Scientist: The target is a DUF3347 domain-containing protein from Mucilaginibacter: MLKNKTILFALLVTLCTLNLRAQNHGSKNNIDTLVNSYMAIKSALIANNGTAAHYKANEMFNILKSQPDKGLSKDQRKVLIDYIDRLLDDGRLINESTDADEQRVHFATLSKNMYHLLKGLKANTYPIYEQYCPMKKTYWLSKKKVIENPYYNDYSKMLNCGNVTETLAPAK

The starting nanobody, numbered sequentially, is: QVQLVESGGGLVQAEGSLRLSCLVSGDTFGANGLGWYRQAPGKQREFVARIISETFNLYADSVRGRFTISKDNSKKTLYLQMGSLQPEDTAVYYCRLGRGKDYWGQGTQVTVSS

Co-folded model of the target and the binder:
């Protein structure tokens, strides 16, 4: 009886500390939050879900409008200044549609702009893989080496079309 | 069609102030990408300030704390309030809209005498 209550209490404390870590996971790194919002758009397009992509683009748009330069060095701010308008425009154009094929046109542009931003910032905390499909002649970014192509509207045909063309190594 | 028309430039002594205006015509005033750039003689055009949102704007380090960007949606006008002006601020100031591509005004001259 007492031993079981001690184990249950320890498990509850452990779960609370894990929840606190999850709640704080993105708070120190505005770039990680931005990257996660990009990856959420990508995941919606992989699922051929234009409605989800619409909402996830709005999230990315709002992240870009909420002090995106917080914690950046002077040199990193110069890189952000060069790309923030392009990223805001890409997010708006994806958000203005629920048609995944229209969104994919703008997602290709977003992927190029996000790549250049991240390469210049050197602020990602985990590897980011640039991936390319020769059939579509388009790029995207991924947290995983495994290929899940966001540019096809037929899930069964070409999900695995692509290869890694560059790795953006994590910041030290 | 987008047209950007700057005004408010002139000659001012060091430590003085000027307010630049940019009238934006067409359907694009509410778009992101409104900002100011400047070009001193013999130098490349450089970023000065940009509207990002109602609560956040970006500034070049050389002008932070001295310049304030703002807009008035009802007048379709972008502003740059320039304070504590120095001779190094002498340049042609350009209004810019970045939306798909860059749209530029003709520029307004600011000259700061020592």

All structures and binding outcomes here are computed, not measured.

The first trial is F56N. What does the binder's Phe56 touch, and what happens without it?

Colleague: It sits in CDR2, against the target's loop residues Gln67, Pro68 and Asp69. The variant scores far below the parent, the best design so far, and has no reliable binding mode. Asparagine probably cannot cover that loop as the ring does.

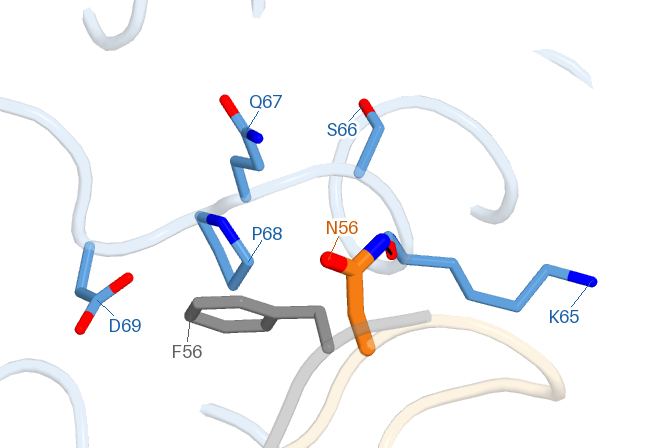
F56N beside target residues Lys65 to Asp69, with the old side chain gray, the new one orange and the target blue. In every panel, a dashed line is a polar contact in that particular model; only those that persist from model to model count as bonds in the text.

Scientist: What about S53N/Y59N, also in CDR2?

Colleague: Ser53 hydrogen-bonds to the backbone of target Lys65, and Tyr59's backbone bonds to target Arg77. Predicted affinity is much lower. The binder's placement becomes uncertain, and either substitution could be responsible.

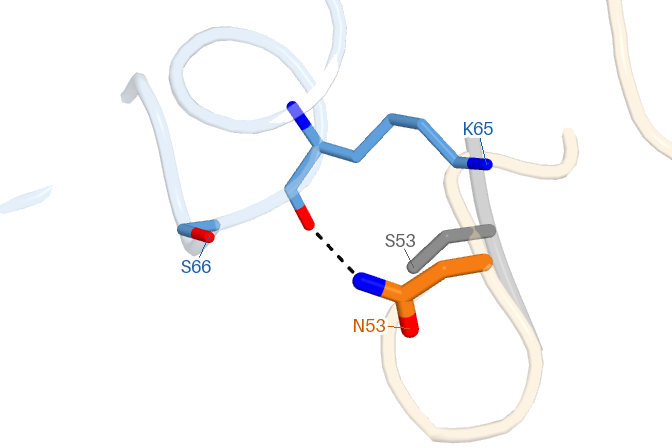
S53N near target Lys65 and Ser66.

Scientist: How does R99K do in CDR3?

Colleague: Arg99 lies near another positive residue, target Arg92. Lysine is expected to hurt, and yields no dependable complex. Since the charge is unchanged, arginine's shape may matter, but the contacts don't explain it.

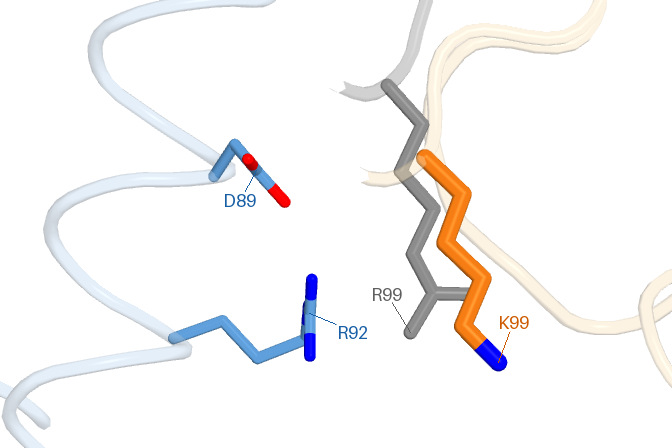
R99K with target Asp89 and Arg92.

Scientist: And G33N/F56W?

Colleague: Gly33 in CDR1 only grazes target Asp85, while Phe56 rests on the target loop. The pair scores below the parent, with no settled orientation. Both substitutions add bulk, so crowding at either site is plausible.

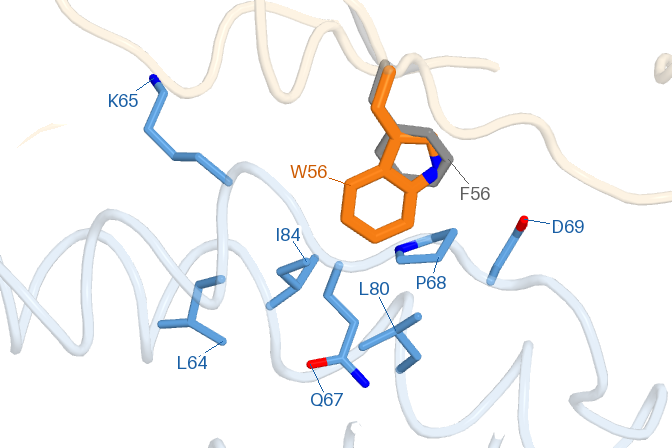
F56W amid target residues including Gln67, Pro68, Asp69 and Ile84.

Scientist: What does I52T/F56T do?

Colleague: Ile52 in CDR2 contacts target Lys65 and Ile84, beside the loop that Phe56 covers. Predicted affinity is far lower, and the new contacts are uncertain. Two small, polar threonines probably give up too much hydrophobic surface.

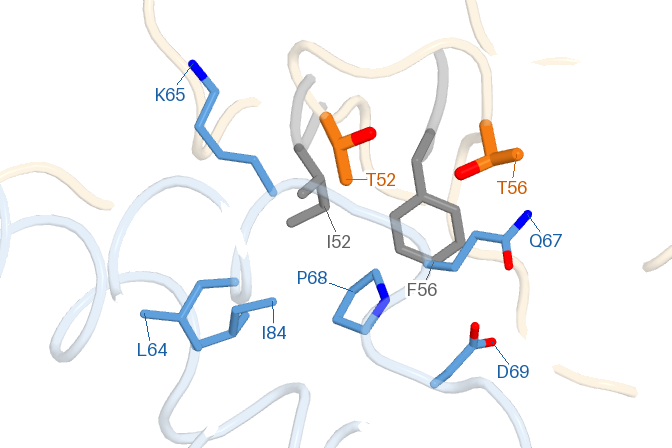
I52T/F56T with target Lys65, Pro68, Ile84 and their neighbours.

Scientist: Next is G98R, in CDR3.

Colleague: Gly98 makes only marginal contact with target Asp85. This variant scores above the parent and is carried forward. Arg98 lies against Asp85 and forms a salt bridge with target Asp89, which likely outweighs the positive charge of target Arg86 nearby. Binder Arg99 also comes to rest against target Arg92, and binder Asn32 trades target Leu88 for Phe61.

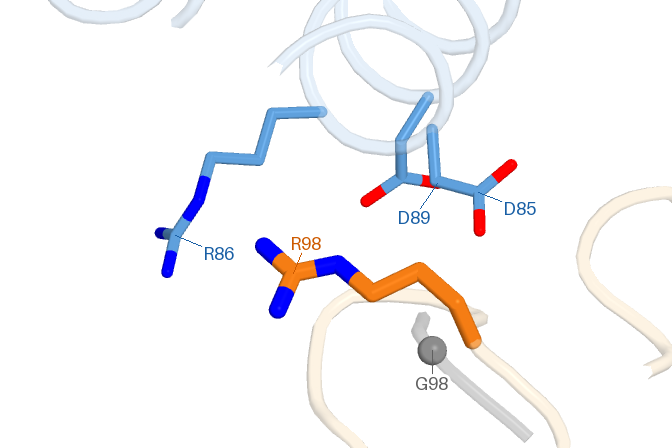
G98R beside target Asp85, Arg86 and Asp89.

Scientist: On that new parent, how does G33H/F56R fare?

Colleague: Gly33 still skims target Asp85, and Phe56 still covers the loop. The result scores far below the parent and cannot be placed reliably. Arginine might seem a match for target Asp69, but any attraction apparently fails to offset losing the ring, enlarging position 33, or both.

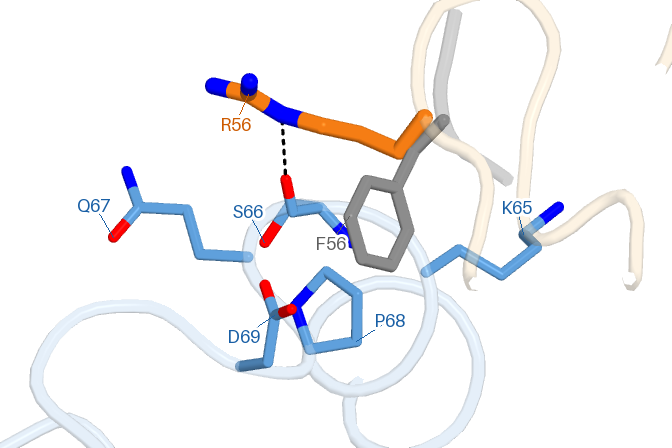
F56R against target residues Lys65 to Asp69.

Scientist: What about R50D/R96Y?

Colleague: Arg50 in CDR2 and Arg96 in CDR3 both form salt bridges with target Asp85, and Arg50 also hydrogen-bonds to the backbone of target Ile81. The pair is expected to hurt badly. No clear complex emerges, probably because Asp85 loses two positive partners and faces a negative one.

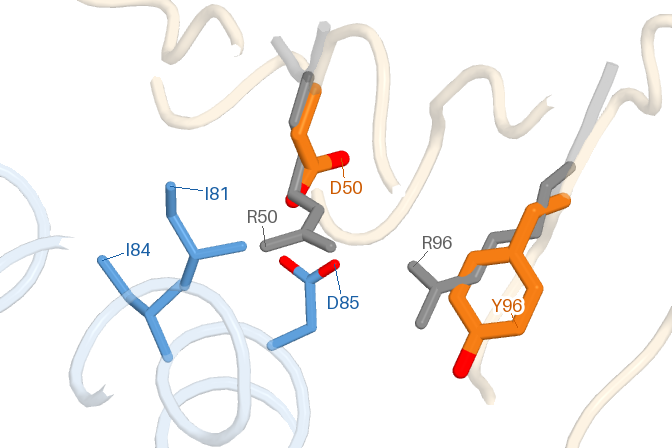
R50D/R96Y with target Ile81, Ile84 and Asp85.

Scientist: And G33K by itself?

Colleague: That replaces the glycine at the edge of target Asp85. Predicted affinity is much lower, with no trustworthy geometry. A complementary charge is not enough here, which suggests the position needs glycine's small size or backbone freedom.

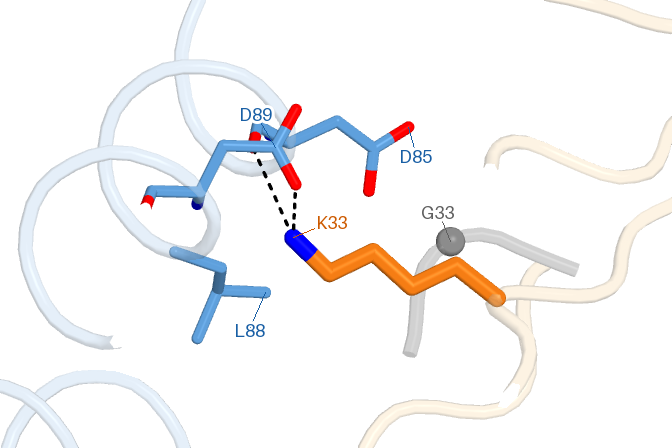
G33K near target Asp85, Leu88 and Asp89.

Scientist: How about F56Q/L58V?

Colleague: Alongside Phe56 on the loop, Leu58 in CDR2 touches target Asp69 and Ile84. The variant scores far below the parent, and its interface is unresolved. Lost nonpolar contact is the likely cause, though the two effects can't be separated.

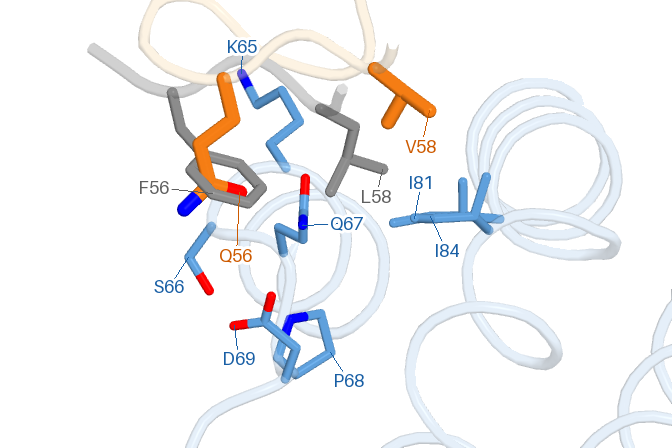
F56Q/L58V with target residues Lys65 to Asp69, Ile81 and Ile84.

Scientist: What does A31S do in CDR1?

Colleague: Ala31 has no consistent contact with the target. Predicted affinity is about the same, so the parent stays. Ser31 finds no partner either. Elsewhere, binder Arg64 gains contact with target Arg77, while binder Arg99 no longer rests against target Arg92.

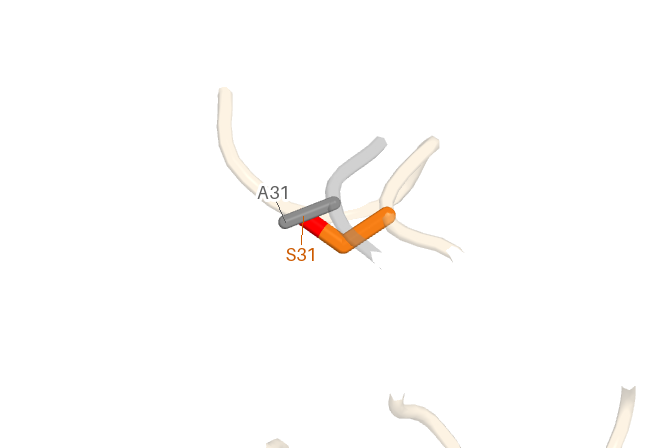
A31S, with no target residue close enough to show.

Scientist: Next is S53T/E54A.

Colleague: Ser53 touches target Lys65 and bonds to its backbone, while its CDR2 neighbour Glu54 has no regular partner. Together they are expected to help, and both enter the parent. Thr53 keeps the Lys65 contact without the hydrogen bond, and Ala54 stays unengaged. Binder Ile52 now reaches target Leu88, binder Phe56 reaches target Ile84, and binder Thr55 makes a backbone hydrogen bond to target Gln67. CDR2 seems to settle more closely, but neither substitution can take the credit alone.

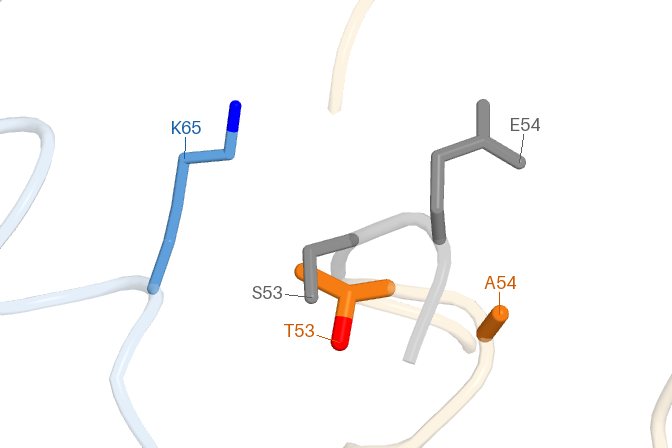
S53T/E54A beside target Lys65.

Scientist: What happens with R50N/G100K?

Colleague: Arg50 holds target Asp85 and the Ile81 backbone, and the backbone of Gly100 in CDR3 bonds to target Asp89. This scores below the parent. Asn50 manages only a hydrogen bond to Asp85, and Lys100 has no lasting contact. Binder Arg98 and Arg99 lose their salt bridges to target Asp89 and Glu96, so weaker charge pairing probably outweighs some added packing elsewhere.

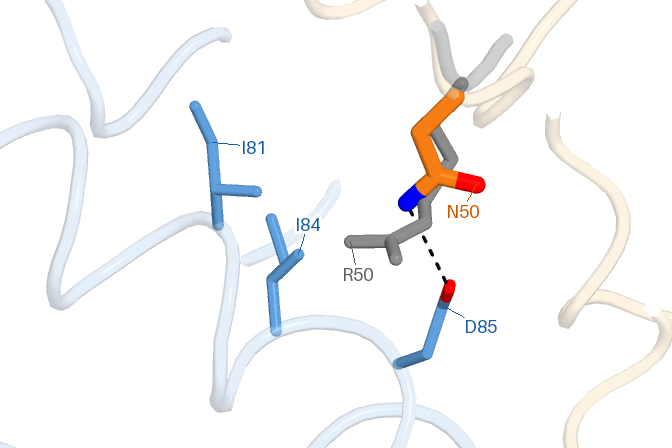
R50N with target Ile81, Ile84 and Asp85.

Scientist: And A31S again, on the current parent?

Colleague: Ala31 still sits clear of the target. The variant scores about level with the parent and isn't kept. Serine again engages nothing, although binder Arg98 is no longer close to target Arg86.

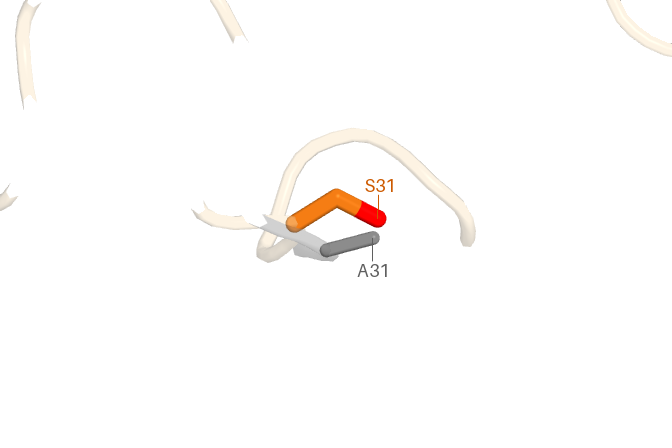
A31S, without any target residue in drawing range.

Scientist: How does F56L fare?

Colleague: Phe56 now spans target Lys65, Gln67, Pro68, Asp69 and Ile84. With leucine, predicted affinity is far lower and the binding mode is uncertain. Hydrophobicity alone seems insufficient, and the ring's flat shape probably matters.

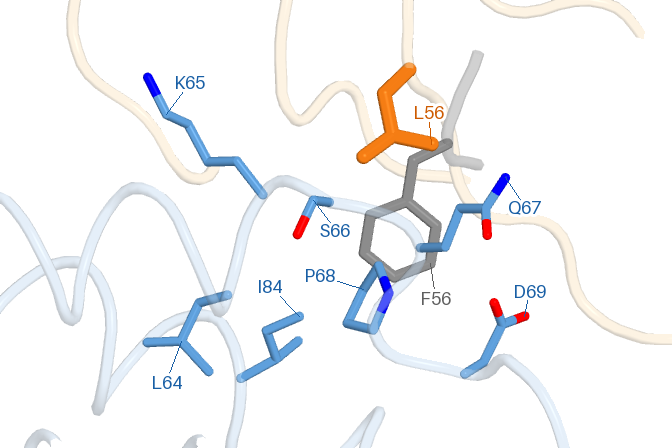
F56L among target residues Leu64 to Asp69 and Ile84.

Scientist: What about its neighbour, N57Q?

Colleague: Asn57 in CDR2 makes no persistent target contact. Glutamine scores above the parent and is carried forward. It makes no persistent contact either, so the contacts leave this gain unexplained.

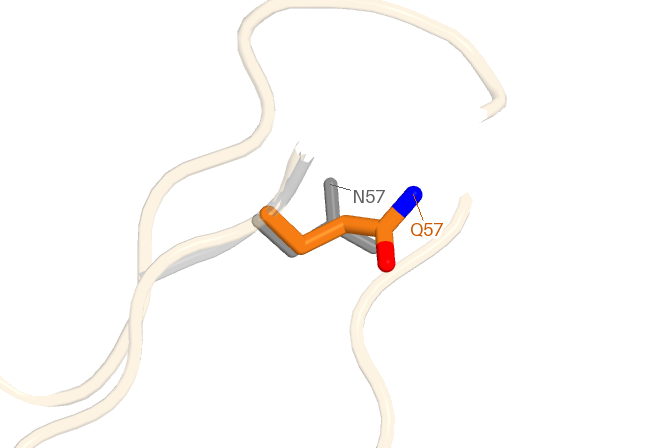
N57Q, with no target residue near enough to draw.

Scientist: And F56Q/R99N?

Colleague: Phe56 covers the target loop and Ile84, while Arg99 lies along target Arg92 and forms a salt bridge with target Glu96. The pair is expected to hurt greatly, leaving no credible arrangement. Both the ring's packing and the salt bridge are presumably lost.

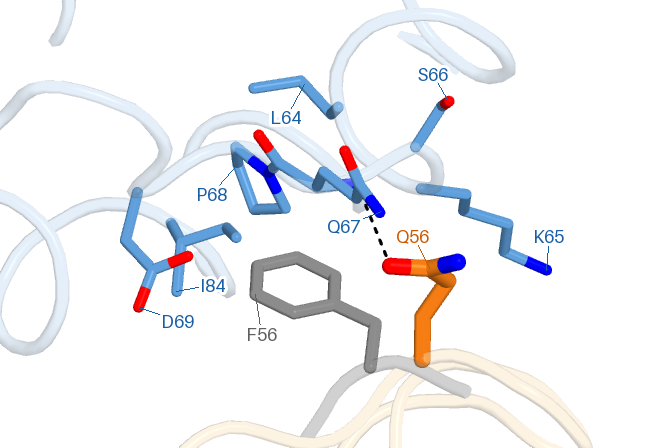
F56Q with target residues Leu64 to Asp69 and Ile84.

Scientist: What does R99L do?

Colleague: It replaces that same arginine beside target Arg92 and Glu96. Predicted affinity is essentially unchanged, and the parent stays. Leu99 still lies against Arg92, so losing the salt bridge may be balanced by relief from charge repulsion.

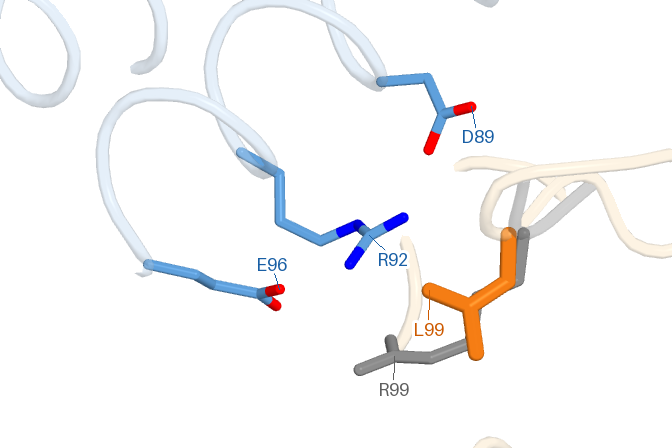
R99L near target Asp89, Arg92 and Glu96.

Scientist: Which design comes out best overall?

Colleague: The one carrying S53T/E54A/N57Q/G98R, which scores far above the start and has a confidently predicted interface: QVQLVESGGGLVQAEGSLRLSCLVSGDTFGANGLGWYRQAPGKQREFVARIITATFQLYADSVRGRFTISKDNSKKTLYLQMGSLQPEDTAVYYCRLRRGKDYWGQGTQVTVSS

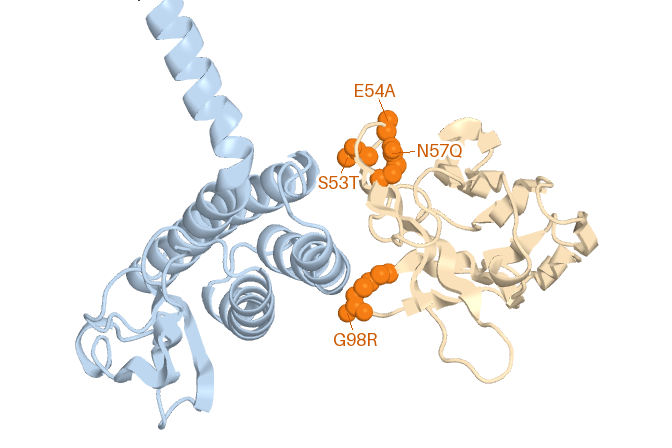
The final complex, with the target pale blue, the binder pale orange and the side chains of S53T/E54A/N57Q/G98R as orange spheres.

Scientist: So what does this target want from a binder?

Colleague: The predictions favor arginines along the target's acidic helix face, with binder Arg50 and Arg96 paired to Asp85, and Arg98 to Asp89. Binder position 99 accepts arginine or leucine against target Arg92, whereas lysine scores lower in the starting design.

They also favor a closely fitted hydrophobic CDR2, with Phe56 over the target's Gln67 to Asp69 loop and Ile84, flanked by Ile52 and Leu58. The Thr53 and Ala54 pair and Gln57 are expected to help, perhaps indirectly. In the framework, Phe47 meets target Ile81 and Asp61 pairs with target Arg77 and Lys78, though no trial tests them.

The predictions argue against replacing Phe56, giving position 33 a bulky side chain, or removing the arginines that face target Asp85, although those arginines are only changed in paired substitutions.